Side-chain substitutions in a nanobody directed at a ribosomal protein L7/L12 C-terminal domain-containing protein

A histidine, the second of an adjacent pair, marks one edge of the helical site addressed by this nanobody. The target is a ribosomal protein L7/L12 C-terminal domain-containing protein from Sphingobacteriaceae, possibly represented here by a single domain. All structures and binding effects described below are inferred by computation, and none has been measured.

Target sequence: MKKIRFTGWKKGVNKIEFIQLLHHNAGISLKEAKQIKDRIVDGEIVEINAKKEAAEYIINQSSNCGFQGEMIEE

Starting nanobody: QVQLVESGGGLVQSGDSLRLSCTASGRTSGILATGWYRQAPGKRRELVADIWSTGSTYYADSVKGRFTISRDNTKDTVYLQMNSLKPEDTAVYYCNAFDIDEEEYYWGKGTQVTVSS

The predicted pose of the binder on its target:
């Protein structure tokens, strides 16, 4: 398992696409994914866990959705 | 506020096809995603496929290439076309919808699919 830290977002992002990305690739519920999106939009630093391959994909695709994420070492 | 009714389950032989239907009634304006989960005896419930308000679709690896999810908005109905069925697909299939505004899940009562060898 790897940890992803989301540190920001930019205006004009695709928030729905980000929720979908988390739900399908990090194994979290839609409710949790929406809540994570809301916390990031509100300015919180949010961390999630995912398997290595999923984490790499999530970080890459979250950037395309306008959400800034980085993999961090535990 | 949303009621989901599944239909189309049954007993079939390996290699057969089935089409599941999930019809929604009530207030559907906030539904972000509608999909199918399944639960076999002794196993955890797993996501099989979903379709999003954007039209985007997702499939579990175990069903890719065999199952197709689609939607008819005029009937508030989501379909799961299940081809090349295997005994491993035997489960109760549940329709699920998530309302993003209310942050609520809605579940159908489930429909049994049994695939004999």
């Amino acid at each position: 398992m790897k940890k992803i830290r989301f540190t920001g977002w930019k205006k004009g992002v695709n928030k729905i696409e980000f929720i979908q990305l988390l739900h399908h690739n990090a194994g979290i519920s839609l409710k949790e994914a929406k809540q994570i999106k809301d916390r990031i939009v509100d300015g919180e630093i949010v961390e999630i866990n995912a398997k290595k391959e999923a984490a790499e994909y999530i970080i890459n695709q979250s950037s395309n959705c306008g959400f800034q994420g980085e993999m961090i070492e535990e | 506020q949303v009621q989901l009714v599944e239909s189309g389950g049954g007993l079939v032989q390996s290699g057969d096809s089935l089409r599941l239907s999930c019809t929604a009634s009530g207030r559907t304006s906030g539904i972000l995603a509608t999909g199918w989960y399944r639960q076999a005896p002794g196993k955890r419930r797993e996501l099989v496929a979903d379709i999003w308000s954007t039209g985007s679709t997702y499939y579990a690896d175990s069903v890719k290439g065999r199952f197709t999810i689609s939607r008819d908005n005029t009937k508030d109905t989501v379909y799961l076309q299940m081809n090349s069925l295997k005994p491993e697909d035997t489960a109760v299939y549940y329709c699920n919808a998530f309302d993003i505004d209310e942050e609520e899940y809605y579940w159908g009562k489930g429909t049994q699919v049994t695939v004999s060898s």

Residues are numbered sequentially along each chain, without an antibody numbering scheme. The histidine is target H24, next to H23. The site also includes nonpolar I16, I19 and L30, polar Q20 and Q35, basic K31 and K34, and acidic D38. The nanobody meets it through all three of its binding loops, CDR1, CDR2 and CDR3. Substitutions are always in the nanobody, and each variant is built on and compared with the template, the best design up to that point.

Variant 1. L32I replaces a CDR1 leucine that rests against target I16. Predicted binding is essentially unchanged, and the template stays as it is. The isoleucine only grazes I16, so a looser contact appears tolerable when the side chain keeps its size and nonpolar character.

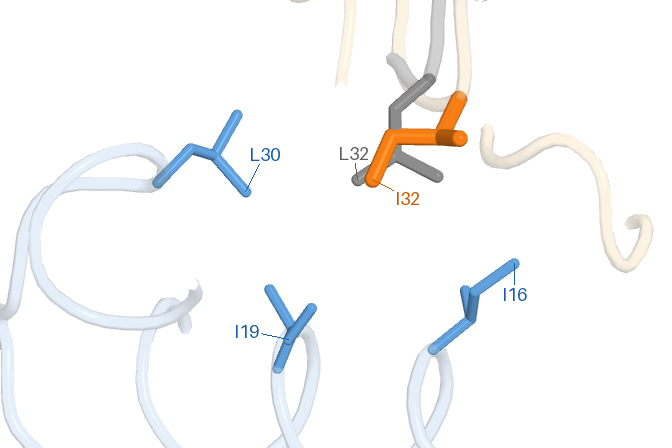
L32I near target I16, I19 and L30, with the old side chain in gray, the new one in orange and target residues in blue. The close-ups each come from a single predicted structure, whose polar contacts are dashed; the discussion ignores those that don't recur across predictions.

Variant 2. F98K puts a lysine in CDR3 where phenylalanine lies against target L30 and K31. Computed binding goes down, and the substitution is dropped. The model no longer places the nanobody reliably. A likely reason is the loss of a nonpolar ring over L30, perhaps aggravated by a positive charge beside K31.

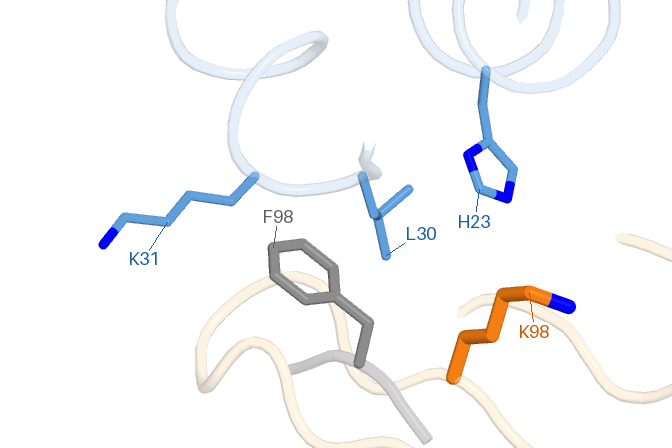
F98K with target H23, L30 and K31.

Variant 3. Y58V and F98L exchange two aromatic residues for smaller aliphatic ones. Y58, in CDR2, leans on target H24, and F98 covers target L30 and K31. The result is a predicted loss, and neither is kept. No dependable binding geometry emerges. Both changes remove flat packing surface, but their shares cannot be separated.

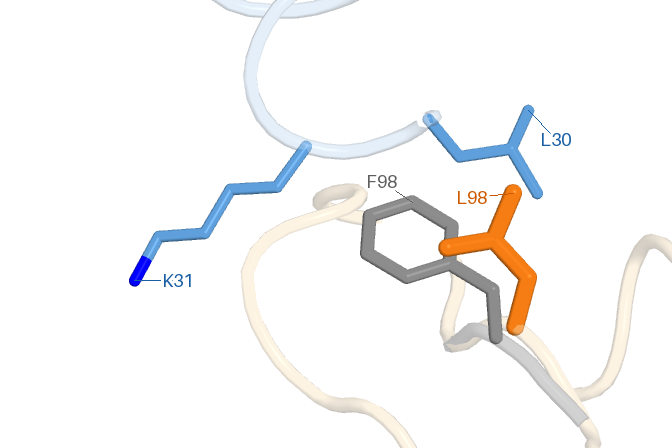
F98L with target L30 and K31, the variant overlaid on the template's pose.

Variant 4. L32I returns together with Y58I, altering the nanobody's contacts with target I16 and H24, respectively. Predicted binding is weaker, so the template stands. The arrangement of the complex becomes uncertain. Because L32I alone is neutral, Y58I is the likelier cause, possibly because isoleucine cannot lie against a histidine ring as tyrosine does.

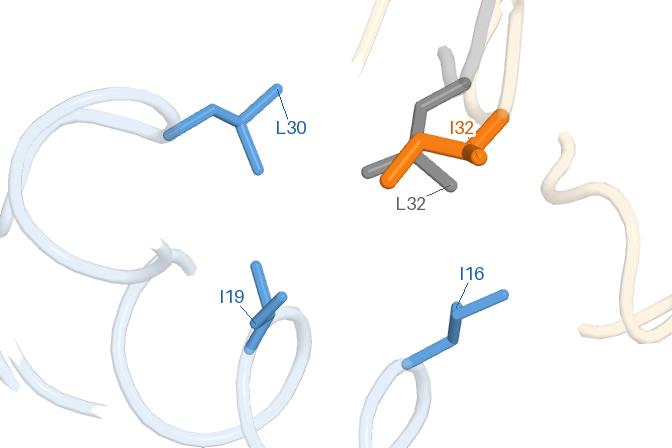
L32I with target I16, I19 and L30.

Variant 5. S56L, Y58S and Y105F each remove a hydroxyl or an aromatic ring. In CDR2, S56 hydrogen-bonds to target Q20 and Y58 contacts H24. In CDR3, Y105 lies against target L30 and hydrogen-bonds to the backbone of L30 and K31. The set is predicted to diminish binding and is discarded. No trustworthy pose is found. Losing Y58 again is a plausible contributor, although no substitution is isolated here.

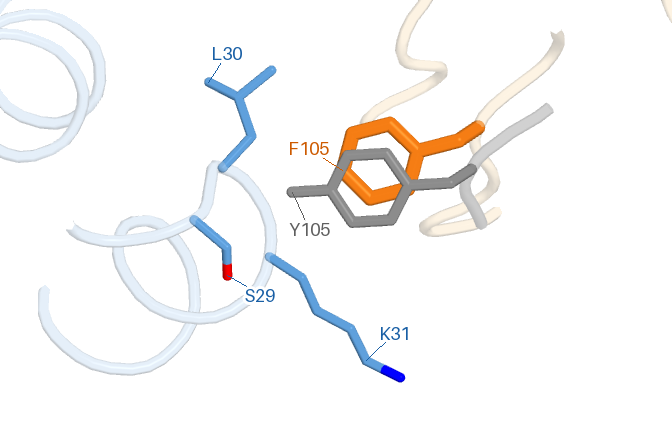
Y105F with target S29, L30 and K31.

Variant 6. Y105D replaces that same CDR3 tyrosine, with its packing and backbone hydrogen bonds at target L30 and K31, by a short acidic residue. Computed binding goes up sharply, and this variant becomes the template. D105 only brushes K31, while nanobody framework residue L47 now meets target H23. These contacts do not readily explain so large an effect. A negative charge may suit the nearby lysine, or removing the bulky ring may let the nanobody settle differently.

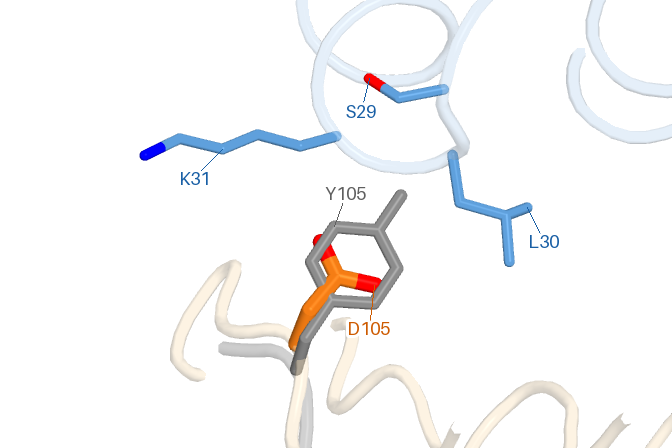
Y105D with target S29, L30 and K31.

Variant 7. D50E lengthens a CDR2 aspartate that touches and hydrogen-bonds to target H24, and I100E makes acidic a CDR3 isoleucine that rests on target K34. Predicted binding is stronger, and both enter the template. E50 hydrogen-bonds to H23 as well as H24, whereas E100 makes only light contact with K34. Nanobody T54 gains packing against target I16, while the L47 contact with H23 and a hydrogen bond from nanobody W52 to H24 disappear. Both the longer reach toward the histidines and the charge near K34 could contribute.

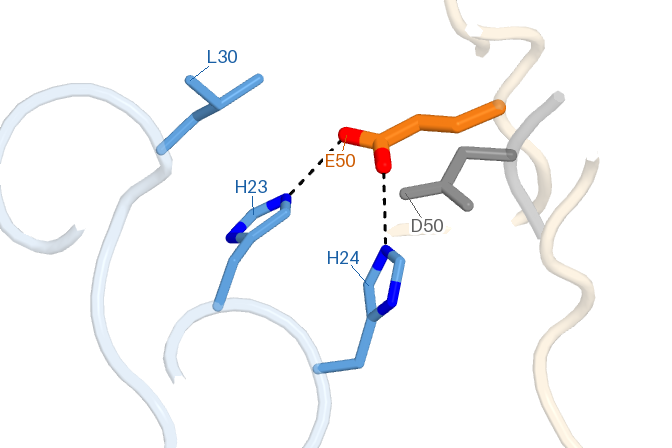
D50E with target H23, H24 and L30.

Variant 8. W52L shrinks the CDR2 tryptophan that spans target I16, I19, Q20, H23, H24 and L30. A large predicted loss follows, and the tryptophan is retained. The complex cannot be modelled with confidence. Leucine is also hydrophobic, so the position probably requires the breadth and shape of the indole ring.

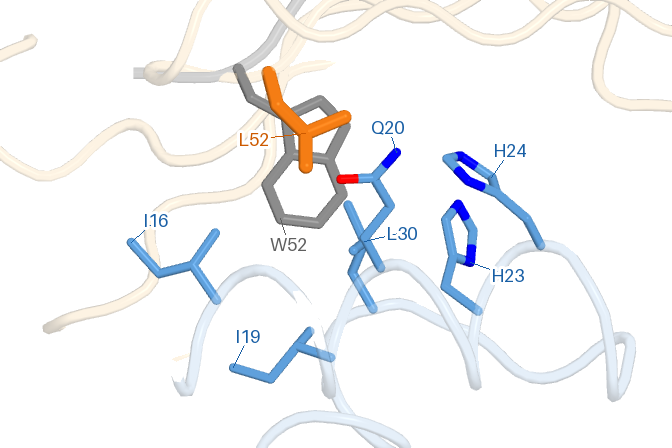
W52L with target I16, I19, Q20, H23, H24 and L30.

Variant 9. T34I, T57L and E103D are introduced together. The threonines, in CDR1 and CDR2, have no consistent contact with the target. E103, in CDR3, forms a salt bridge with target K34 and a hydrogen bond to Q35, and sits near the like-charged D38. The combination is predicted to boost binding, and all three are carried forward.

D103 keeps the salt bridge and also packs against K34, but loses the Q35 bond and remains near D38. The hydrogen bond between nanobody S56 and target Q20 also lapses. Nanobody I34 and L57 still make no consistent target contact. A snugger fit at K34 or an indirect effect on loop shape could account for the result.

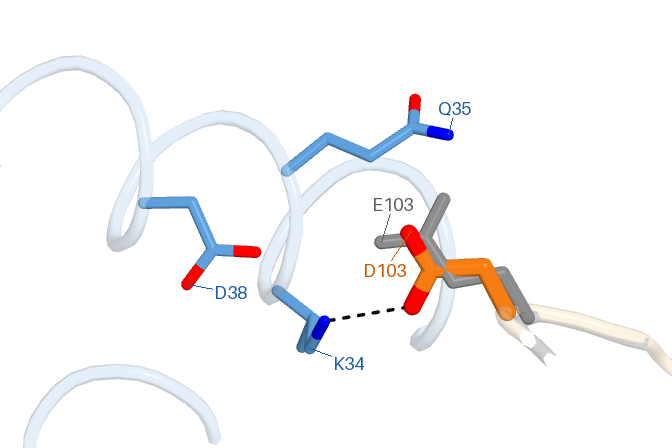
E103D with target K34, Q35 and D38.

Variant 10. W52N replaces the tryptophan spread between target I16, the histidines and L30, while F98W enlarges the phenylalanine that now contacts target L30, K31 and K34. Predicted binding is much weaker, and the pair is rejected. The nanobody has no well-defined placement. Given variant 8, removing W52 could suffice to explain this, leaving the effect of tryptophan at position 98 unresolved.

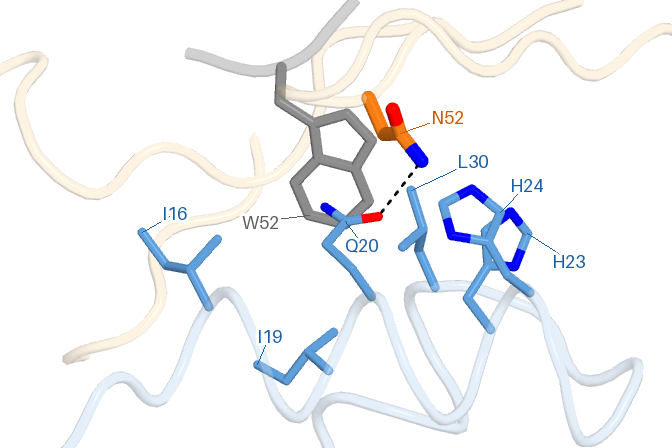
W52N with target I16, I19, Q20, H23, H24 and L30.

Variant 11. A33P, Y58K and F98L alter all three loops. A33 lies just within reach of target L30, Y58 contacts H24, and F98 covers L30, K31 and K34. Computed binding goes down steeply, leaving the template unchanged. No reliable complex is obtained. Two aromatic contacts are removed and proline may distort CDR1, so the cause cannot be assigned to one position.

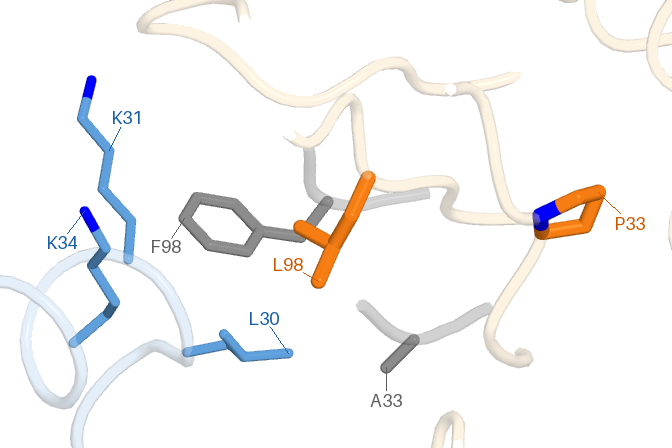
F98L and A33P with target L30, K31 and K34, the variant overlaid on the template's pose.

Variant 12. E100N substitutes a shorter, neutral amide for the glutamate, which in this template makes a backbone hydrogen bond with target K34. This gives a predicted loss, and E100 stays. N100 packs against K34 without that bond, and nanobody W52 loses contact with target I19. Since a backbone bond does not require a particular side chain, glutamate may act through loop positioning or general attraction to the lysine.

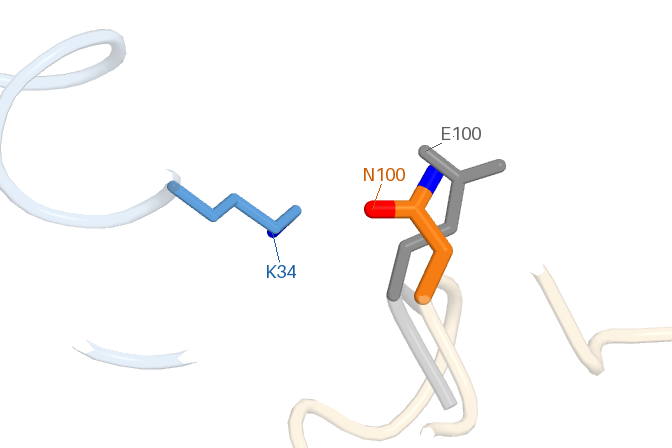
E100N with target K34.

Variant 13. F98Q places a polar, uncharged side chain where the ring meets target L30, K31 and K34. It is predicted to diminish binding greatly and is not adopted. The modelled pose becomes unreliable. As glutamine carries no charge, repulsion is not needed to explain a loss here, and the missing nonpolar surface is the simpler interpretation.

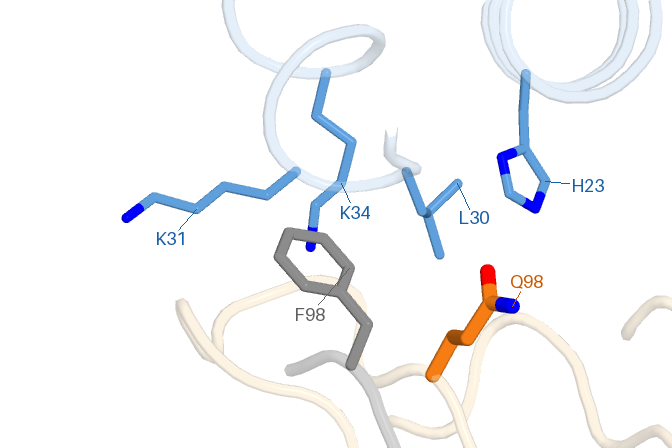
F98Q with target H23, L30, K31 and K34.

Variant 14. T54Y and S56Y enlarge two small CDR2 residues. T54 sits against target I16, and S56 makes only marginal contact with target Q20. Predicted binding is weaker, and both are set aside. Y54 keeps the I16 contact and hydrogen-bonds to Q20, while Y56 lies against Q20 and H24. These added contacts do not explain the outcome, though two bulky rings may crowd the loop.

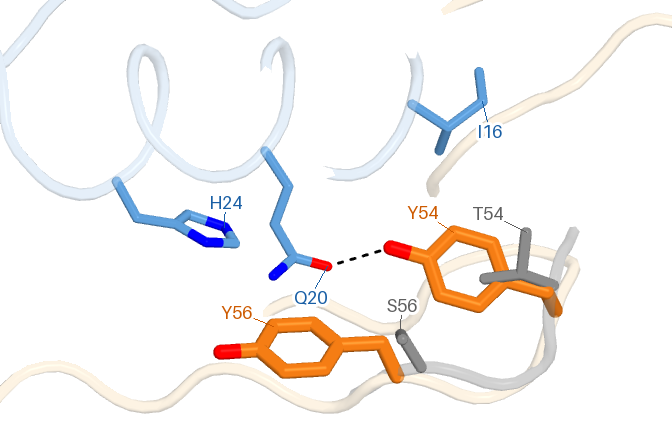
T54Y and S56Y with target I16, Q20 and H24.

Variant 15. L32T puts a smaller, hydroxyl-bearing residue in place of the leucine against target I16. The predicted loss is large, so leucine remains. The model cannot settle on a binding mode. Isoleucine, which branches near the backbone as threonine does, is tolerated in the starting design, suggesting that reduced size or added polarity is responsible.

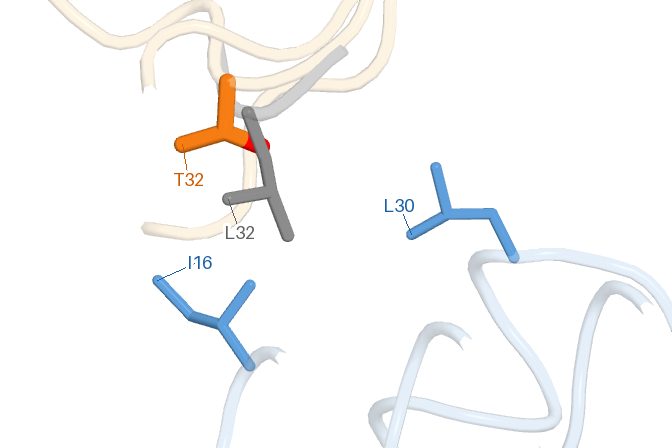
L32T with target I16 and L30, the variant overlaid on the template's pose.

Variant 16. F98E offers a negative charge at the position whose ring lies against target L30, K31 and K34. Computed binding goes down markedly, and the template is kept. No credible placement results. Positive, neutral polar and negative replacements have now each lowered predicted binding, implying that the ring's packing on L30 and the hydrocarbon parts of the lysines outweighs any charge pairing.

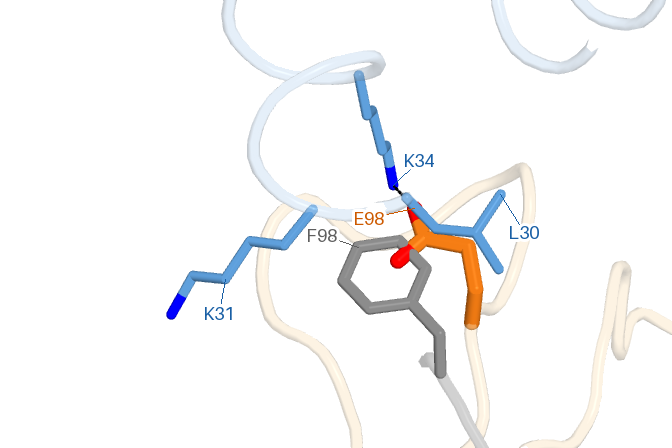
F98E with target L30, K31 and K34.

Variant 17. L32F enlarges the leucine at target I16, and D103Q neutralizes the aspartate that pairs with target K34 near D38. Together they are predicted to diminish binding severely, and neither is retained. The interface is left undefined. Glutamine would ease any repulsion from D38 but cannot form the salt bridge, and phenylalanine may fit poorly at I16. Either could be responsible.

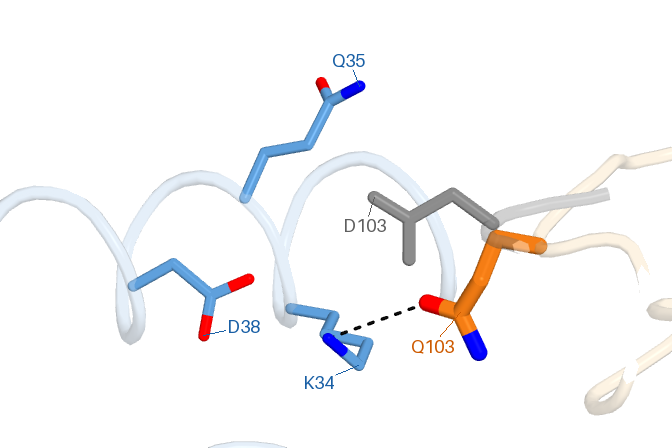
D103Q with target K34, Q35 and D38.

Variant 18. E50D and E100I restore the starting residues where E50 hydrogen-bonds to target H23 and H24 and E100 makes its backbone bond with target K34. Predicted binding is weaker, and the glutamates stay. D50 engages only H24, and I100 simply packs against K34. Nanobody S56 regains its bond to Q20, while T54 loses I16. This mirrors variant 7 and supports the glutamates as a pair, without separating their effects.

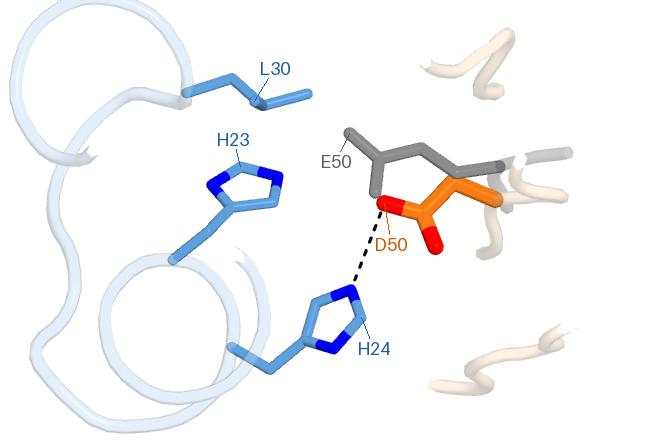
E50D with target H23, H24 and L30.

The best design overall is variant 9, which carries T34I, D50E, T57L, I100E, E103D and Y105D. Its predicted binding is much stronger than that of the starting nanobody. Its interface is modelled with confidence and includes the framework contact between L47 and target H23.

Final nanobody: QVQLVESGGGLVQSGDSLRLSCTASGRTSGILAIGWYRQAPGKRRELVAEIWSTGSLYYADSVKGRFTISRDNTKDTVYLQMNSLKPEDTAVYYCNAFDEDEDEDYWGKGTQVTVSS

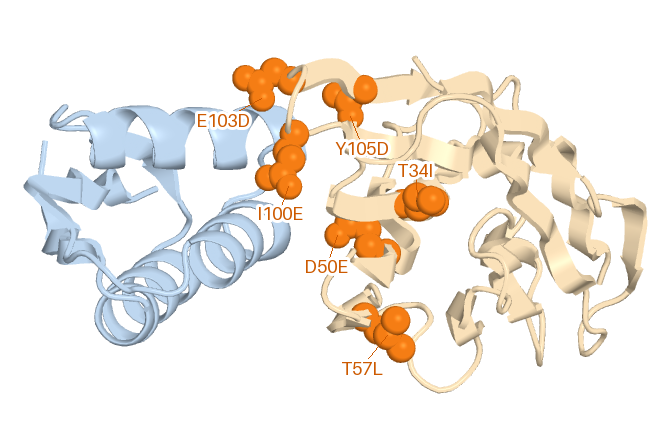
The whole final complex, with the target in pale blue, the nanobody in pale orange and side chains that differ from the start as orange spheres.

For this target, the predictions favor a nonpolar core flanked by acidic residues. The core needs tryptophan at nanobody position 52, spanning target I16 through L30, phenylalanine at 98 against L30, K31 and K34, and leucine or a similar aliphatic residue at 32 against I16. Tyrosine at 58, beside H24, also appears worth keeping, although it is only ever changed alongside other residues.

Around this core, the predictions favor glutamate at 50, which reaches both histidines, glutamate at 100 and aspartate at 103 beside K34, and aspartate in place of tyrosine at 105 near K31. The evidence is most direct for 100 and 105, each of which is varied alone. The changes to avoid are shrinking W52, placing polar or charged residues at 98, making 32 small and polar, and installing bulky rings at both 54 and 56. Additional contacts do not by themselves ensure stronger predicted binding.